The surface this binder covers on Sgf29, a SAGA complex subunit from Schizosaccharomyces pombe, lies in the protein's C-terminal domain. It is mostly loops, rich in aspartate and glutamate, with a few tyrosines and threonines among them. The binder is a 70-residue minibinder that lays two helices across this patch.

Target sequence: NTVTFTPGMSVAFKLPYTRHNEGGDWIQCIIIKVTGEGAKQRFEVQDPEPDDDGNAGQIYKTTANHLIQIPAKGTPLPPISPKTNVLARYPETTTFYRAEVIRTLPDGSCKLRFEGEEEVGKETVVERHLVLEYNG

Starting binder: GMTKSELLALMIKLDRMAELLKQEIRQMHRQARASGEAEREQLERQIEETKIEREALMEQKNIARRLARQ

Co-folded model of the target and the binder:
């Protein structure tokens, strides 16, 4: 049940609230540094894409409770039961949003209904490794 | 006013639009590095304009998030 976070690992990182920050969103980052031990570990995570000026992406300092591991593509993962609430990366974005699992498809991907899209009935297929179990 | 559900959907749409502009900015940076001085100056102006547009989309998303949390 314990995740060991190491440099190079992809994570969903919960942005803190600030005057200029989106606050509360889970964005995809990479761990670039780990310091400390056990419960006192601290992490530096970075947006892997350059910023709008072409400079290296922003680095954030954080703790384990603001991180969820994004498994590597191809990692064997158990299917998630229908009606389970999850965080999943919306296609063509780098942000994870709340969604409900409708069912697992034969190739292991998840058919999801994203929060906000219930009324239109939109169903979206997301690769299993980009669907994260989250107990809110 | 918009419902919470409509605001959440708007946030997703704004994220997608902002990501598209980010990819355009990245392409213009690559193009500028391979260009002569005159073309580079033109591309730098276009990058600045696109950055402003993208910042406006992200600001709209922040407003939508704030409204959805009320």
């Amino acid at each position: 049940n314990t995740v060991t976070f190491t440099p190079g690992m992809s994570v969903a990182f919960k942005l803190p609230y600030t005057r200029h920050n989106e606050g509360g969103d889970w964005i995809q980052c990479i761990i670039i540094k780990v310091t400390g031990e056990g419960a006192k570990q601290r992490f530096e995570v970075q947006d892997p894409e350059p910023d709008d000026d072409g400079n290296a992406g922003q680095i954030y300092k954080t703790t384990a409770n603001h991180l969820i591991q994004i498994p590597a593509k191809g990692t064997p993962l158990p299917p998630i039961s229908p009606k389970t609430n999850v965080l999943a990366r919306y296609p063509e974005t780098t942000t994870f949003y709340r969604a409900e699992v409708i069912r697992t498809l034969p190739d292991g991907s998840c058919k999801l209904r994203f929060e906000g899209e219930e009324e239109v009935g939109k169903e979206t297929v997301v690769e299993r490794h980009l669907v994260l179990e989250y107990n809110g | 006013g918009m419902t919470k559900s409509e605001l959440l959907a708007l946030m997703i749409k704004l994220d997608r639009m902002a990501e598209l502009l980010k990819q355009e900015i990245r392409q213009m940076h690559r193009q500028a590095r391979a260009s002569g001085e005159a073309e580079r100056e033109q591309l730098e102006r276009q990058i600045e304009e696109t950055k402003i547009e993208r910042e406006a989309l992200m600001e709209q998303k922040n407003i939508a998030r704030r409204l959805a949390r009320q």

Helix 1 runs from target G116, past target Y90 and Y97, to the target loop around D52. Helix 2 returns from that loop toward target D25 and Y17. Every structure and outcome here is a computer prediction, not a measurement. Each variant mutates the current lead, the best binder so far, and is compared with it.

## Variant 1: position 20

Q: What does L to R at position 20 do to binding? This helix 1 leucine has no lasting contact with the target.

A: It enhances predicted binding, and the variant becomes the current lead. R20 only grazes target E92, while binder D15 and K61 gain hydrogen bonds to target T95 and Y97, respectively. A polar residue may suit this spot better than leucine, but so faint a contact explains little.

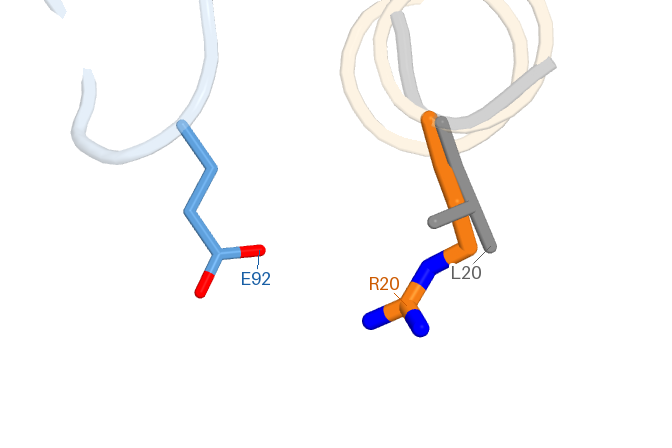
L to R at position 20 near target E92, with the old side chain gray, the new one orange and target residues blue. These views use one predicted model apiece and draw its polar contacts as dashes; only those that persist from model to model count as bonds in the text.

## Variant 2: position 20 again

Q: Is R to Y at position 20, where the arginine brushes target E92, predicted to improve on the current lead?

A: No, the two are roughly equal, and R20 stays. Tyrosine does as well without any steady target contact, which suggests that the earlier gain does not depend on positive charge.

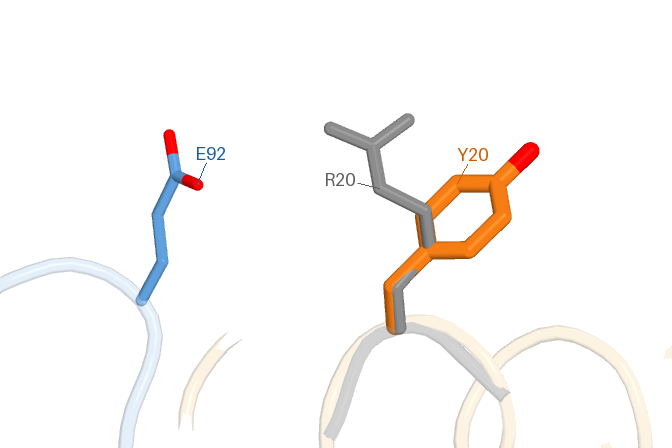
R to Y at position 20, with target E92.

## Variant 3: position 5

Q: Binder S5, early in helix 1, rests against target G116. Is binding better after S to A at position 5, or not?

A: Not better; the prediction is about the same, and S5 stays. Alanine only skims target G116, so the serine hydroxyl seems dispensable.

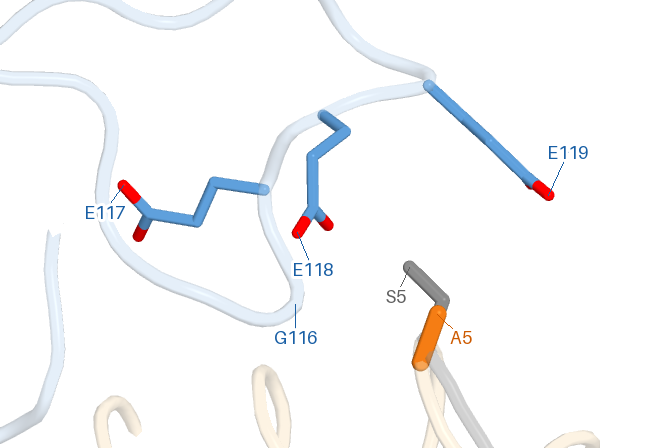
S to A at position 5, beside target G116 through E119.

## Variant 4: position 25

Q: How does I to L at position 25 affect binding? The isoleucine, in helix 1, lies against target D52.

A: It leaves predicted binding essentially unchanged and is not kept. Leucine meets the same aspartate, so either hydrocarbon shape appears to fit.

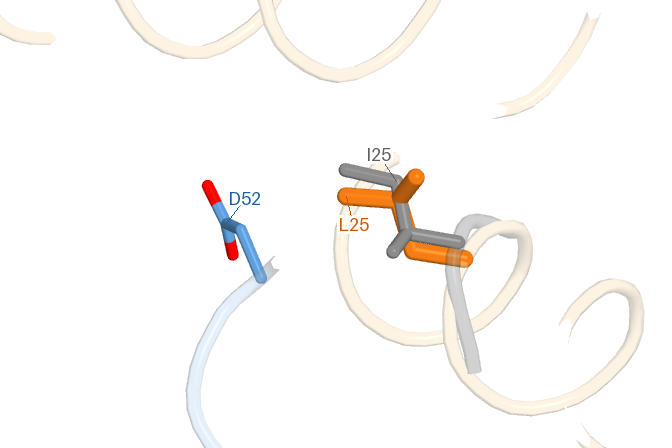
I to L at position 25, with target D52.

## Variant 5: position 54

Q: Binder R54, in helix 2, presses against target D52 and forms a salt bridge with it. Is R to Q at position 54 an improvement?

A: No, it is a large predicted step backward, and R54 stays. The variant has no reliable docked arrangement from which to read contacts. Glutamine can hydrogen bond but has no charge, so the lost salt bridge is the likely cause.

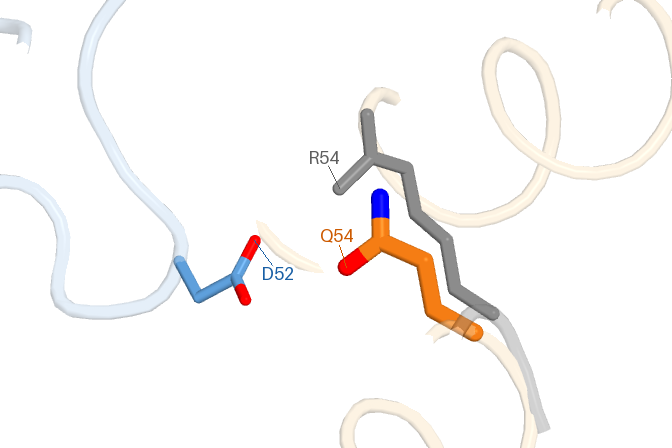
R to Q at position 54, with target D52.

## Variant 6: positions 16, 25 and 42

Q: Is binding better after R to V at position 16, I to L at position 25 and Q to E at position 42? Binder R16 touches target Y90 and T93 and pairs with target E92, but sits near the target's positive K122. Binder I25 meets target D52, and Q42, in helix 2, has no steady partner.

A: Slightly better, by prediction, and all three mutations enter the current lead. V16 nestles against target Y90, E92 and T93, L25 still meets target D52, and E42 stays out of contact. Valine may help by keeping the packing without repelling target K122, though its effect is not isolated.

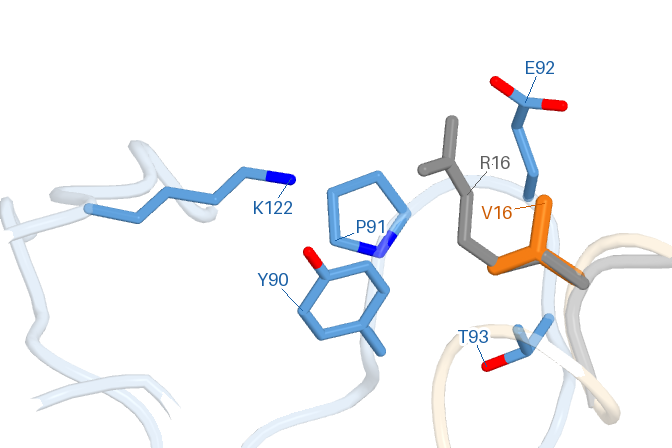
R to V at position 16, among target Y90, E92, T93 and K122.

## Variant 7: positions 8, 19 and 20

Q: What do L to F at position 8, E to S at position 19 and R to E at position 20 do together? In helix 1, L8 touches target E115, E19 lies against target E92 and T93 near target E49, and R20 now forms a salt bridge with target E92.

A: They leave predicted binding about the same, and the set is not kept. F8 still touches target E115, S19 grazes target E92 and T93, and E20 loses the salt bridge. Removing one negative charge while adding another next door may cancel out.

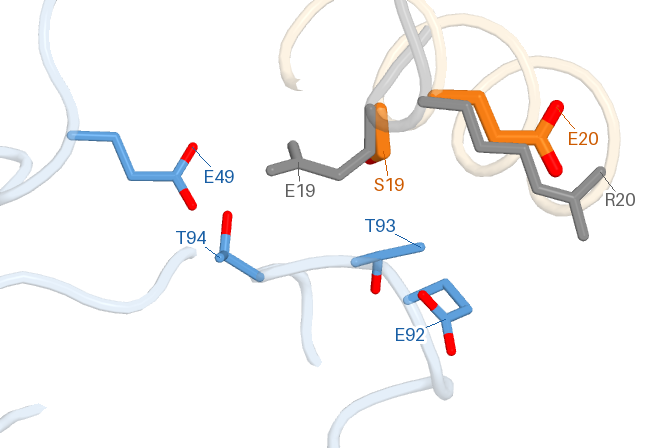
E to S at position 19 and R to E at position 20, near target E49, E92 and T93.

## Variant 8: positions 19, 65 and 69

Q: Do E to I at position 19, R to Q at position 65 and R to D at position 69 improve on the current lead? Binder E19 touches target E92 and T93. Late in helix 2, R65 pairs with target D25, while R69 lies on target Y17 and hydrogen bonds to the target backbone at E22 and G23.

A: No, predicted binding is far worse, and the lead stands. I19 touches target T93 and Q65 bonds to the backbone of target G23, but D69 hardly reaches target N21. Trading two positive charges for a negative one beside an acidic loop is a plausible cause, though no single mutation can be blamed.

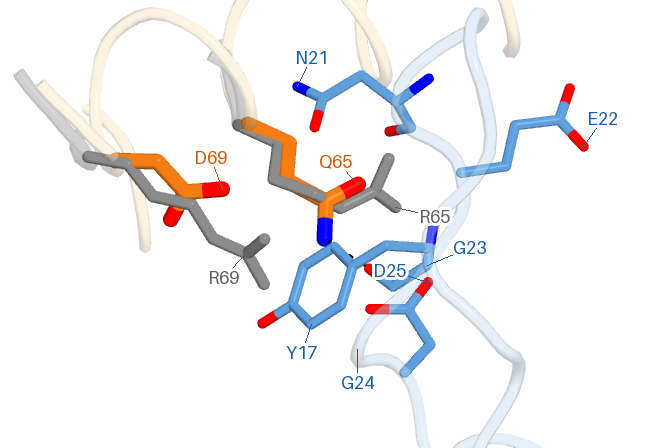
R to Q at position 65 and R to D at position 69, with target Y17 and N21 through D25.

## Variant 9: position 28

Q: Binder M28, in helix 1, makes no regular target contact. Is binding better after M to L at position 28?

A: Not better; computed binding hardly moves, and M28 stays. Leucine also finds no partner, which probably explains the tie.

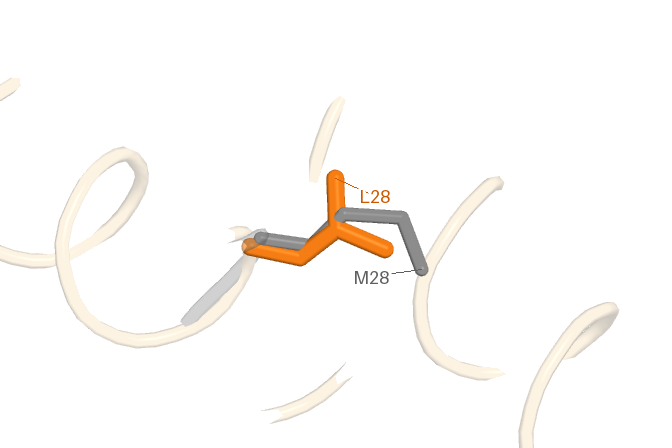
M to L at position 28, with no target residue close enough to draw.

## Variant 10: position 22

Q: What does P in place of lysine do within helix 1? The mutation is K to P at position 22, where the lysine hydrogen bonds to the backbone of target P50.

A: It severely impairs predicted binding and is dropped. P22 barely reaches target E49, and binder V16 loses contact with target E92 and T93. Proline lacks the backbone hydrogen that helical bonding needs, so it probably distorts the helix.

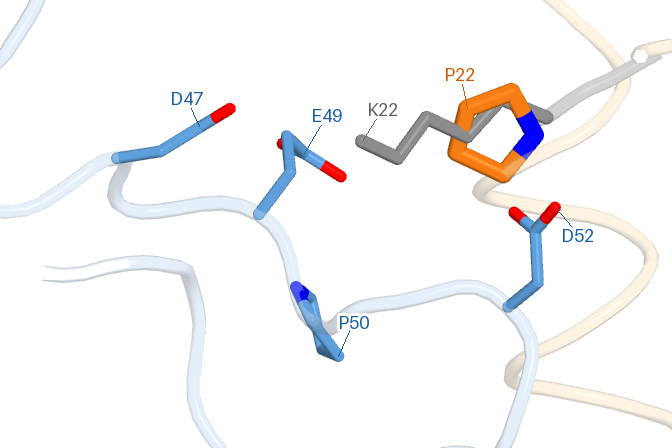
K to P at position 22, near target D47, E49, P50 and D52.

## Variant 11: position 19

Q: Is E to S at position 19, by itself, an improvement? The glutamate touches target E92 and T93 and sits near the like charge of target E49.

A: Yes, a predicted improvement, and it becomes the current lead. S19 keeps the contact with target T93, and its neutral side chain likely relieves repulsion from the acidic surroundings. This suggests that one or both of the other mutations in variant 7 offset the benefit.

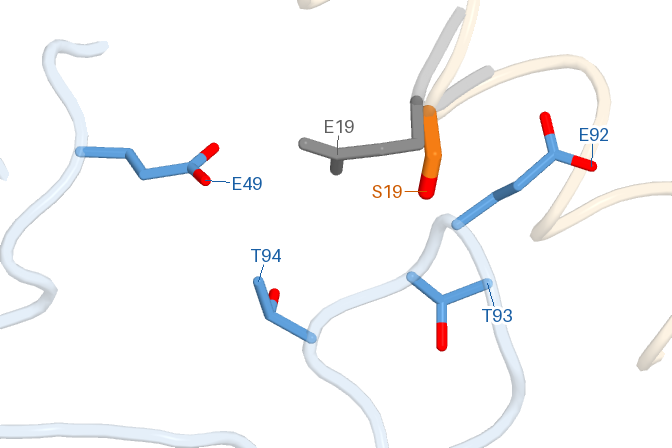
E to S at position 19, with target E49, E92 and T93.

## Variant 12: positions 22, 63 and 65

Q: Is binding better after K to R at position 22, I to E at position 63 and R to Y at position 65? Binder K22 bonds to the backbone of target P50. In helix 2, I63 has no steady partner, and R65 hydrogen bonds to target N21 and pairs with target D25.

A: Not better; the prediction is level, and the lead stands. R22 forms salt bridges with target D47 and E49, and E63 stays clear. Y65 lies along target Y17 and E22 through G24, hydrogen bonding there too. These gains may be offset by the lost R65 salt bridge and a lost bond from binder K61 to target Y97.

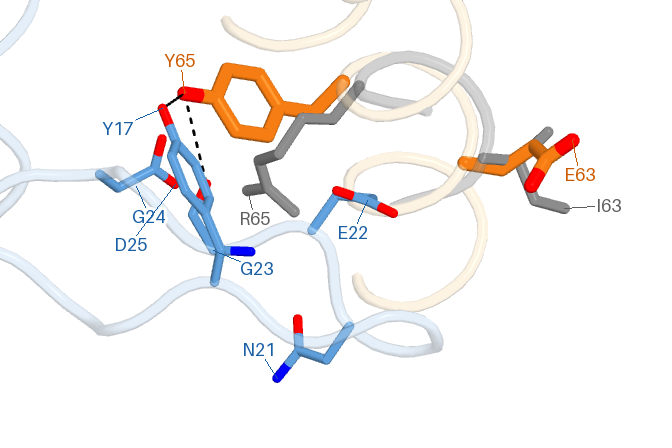
R to Y at position 65 and I to E at position 63, with target Y17 and N21 through D25.

## Variant 13: position 65

Q: What does R to Q at position 65 do alone, given that the arginine engages target N21 and D25?

A: It leaves modelled binding much the same, and R65 stays. Q65 touches target E22 and hydrogen bonds to target D25 and the G23 backbone. Binder R69 takes up a salt bridge with target D25, perhaps compensating. The loss in variant 8 therefore more likely involves position 69 or 19.

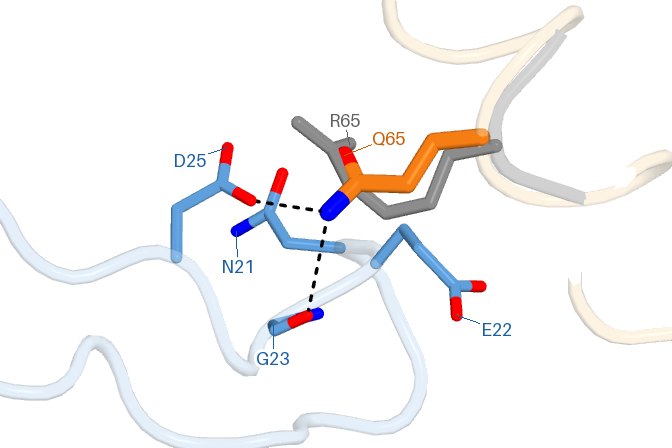
R to Q at position 65, with target N21, E22, G23 and D25.

## Variant 14: position 22 again

Q: Would K to F at position 22, where the lysine bonds to the backbone of target P50, improve on the current lead?

A: No, they are predicted to be roughly equal, and K22 stays. The ring rests on target E49 and P50, perhaps replacing the hydrogen bond with packing. Lysine thus seems optional, which supports a backbone explanation for the proline result.

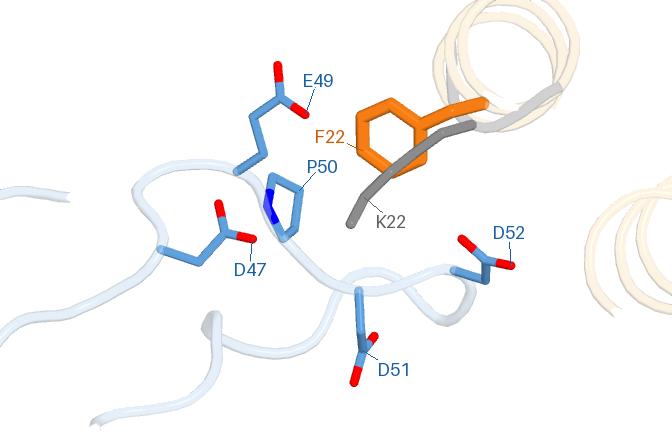
K to F at position 22, near target D47 and E49 through D52.

## Variant 15: positions 9, 22 and 58

Q: Is binding better after A to S at position 9, K to R at position 22 and M to R at position 58? In helix 1, A9 grazes target G116 and K22 bonds to target P50. M58, in helix 2, has no lasting contact.

A: Not better; predicted binding is about unchanged, and none is kept. S9 still grazes target G116, and R58 finds no partner. R22 pairs with target D47 and bonds to the target backbone at E49 and P50, but again its extra contacts come with no overall gain.

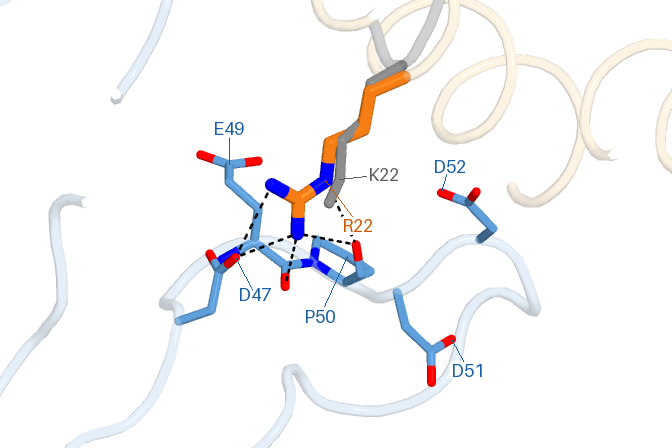
K to R at position 22, with target D47 and E49 through D52.

## Variant 16: positions 17, 27 and 28

Q: What is the effect of M to Q at position 17, Q to I at position 27 and M to L at position 28? None of these helix 1 residues steadily touches the target.

A: Predicted binding stays about where it is, and so does the lead. The replacements also lack steady contacts, so these positions probably matter little to the interface.

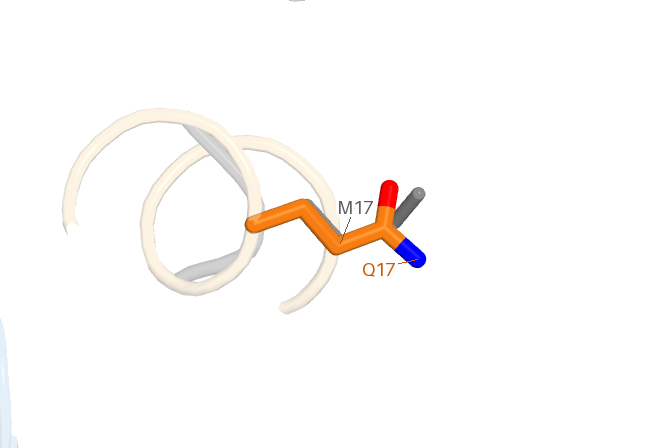
M to Q at position 17, with no target residue near enough to show.

## Variant 17: position 65 again

Q: Is R to Y at position 65 an improvement on its own? The arginine contacts target N21 and D25.

A: No, the prediction is roughly equal, and R65 stays. Y65 lies against target Y17 and G23 and bonds to the latter's backbone, which may make up for the salt bridge.

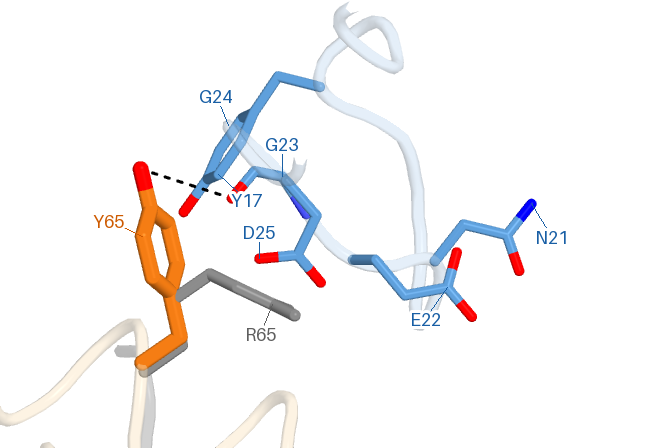
R to Y at position 65, with target Y17 and N21 through D25.

## What this target wants

The best design is variant 11, with predicted binding far better than the start. It carries R to V at position 16, E to S at position 19, L to R at position 20, I to L at position 25 and Q to E at position 42.

Final binder: GMTKSELLALMIKLDVMASRLKQELRQMHRQARASGEAEREELERQIEETKIEREALMEQKNIARRLARQ

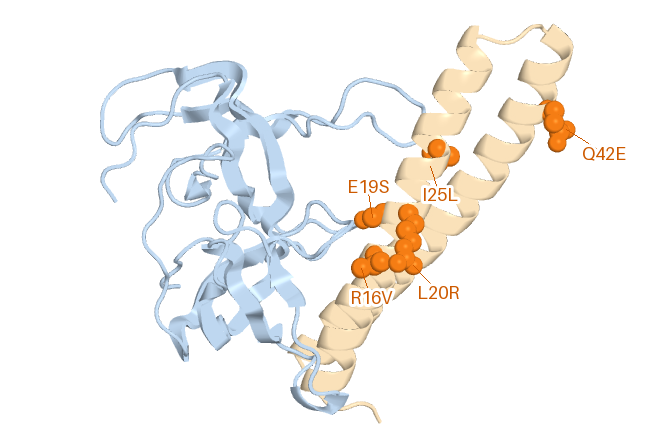
The final complex, with the target pale blue, the binder pale orange and side chains that differ from the start as orange spheres.

The predictions favor well-placed positive charge, most clearly binder R54 against target D52. Binder R26, K51, K61 and R69 also pair with target E49, D53, D25 and E22, respectively, while binder I12 and D15 cover the patch around target Y97, though none of these six is mutated alone.

Near target E92 and T93, the predictions favor small, neutral serine over glutamate at position 19, arginine or tyrosine over leucine at 20, and possibly valine at 16. Position 22 accepts lysine or phenylalanine, position 25 isoleucine or leucine, and position 65 arginine, glutamine or tyrosine. They argue against removing the charge at 54, putting proline into helix 1 at 22 and, less certainly, turning position 69 acidic.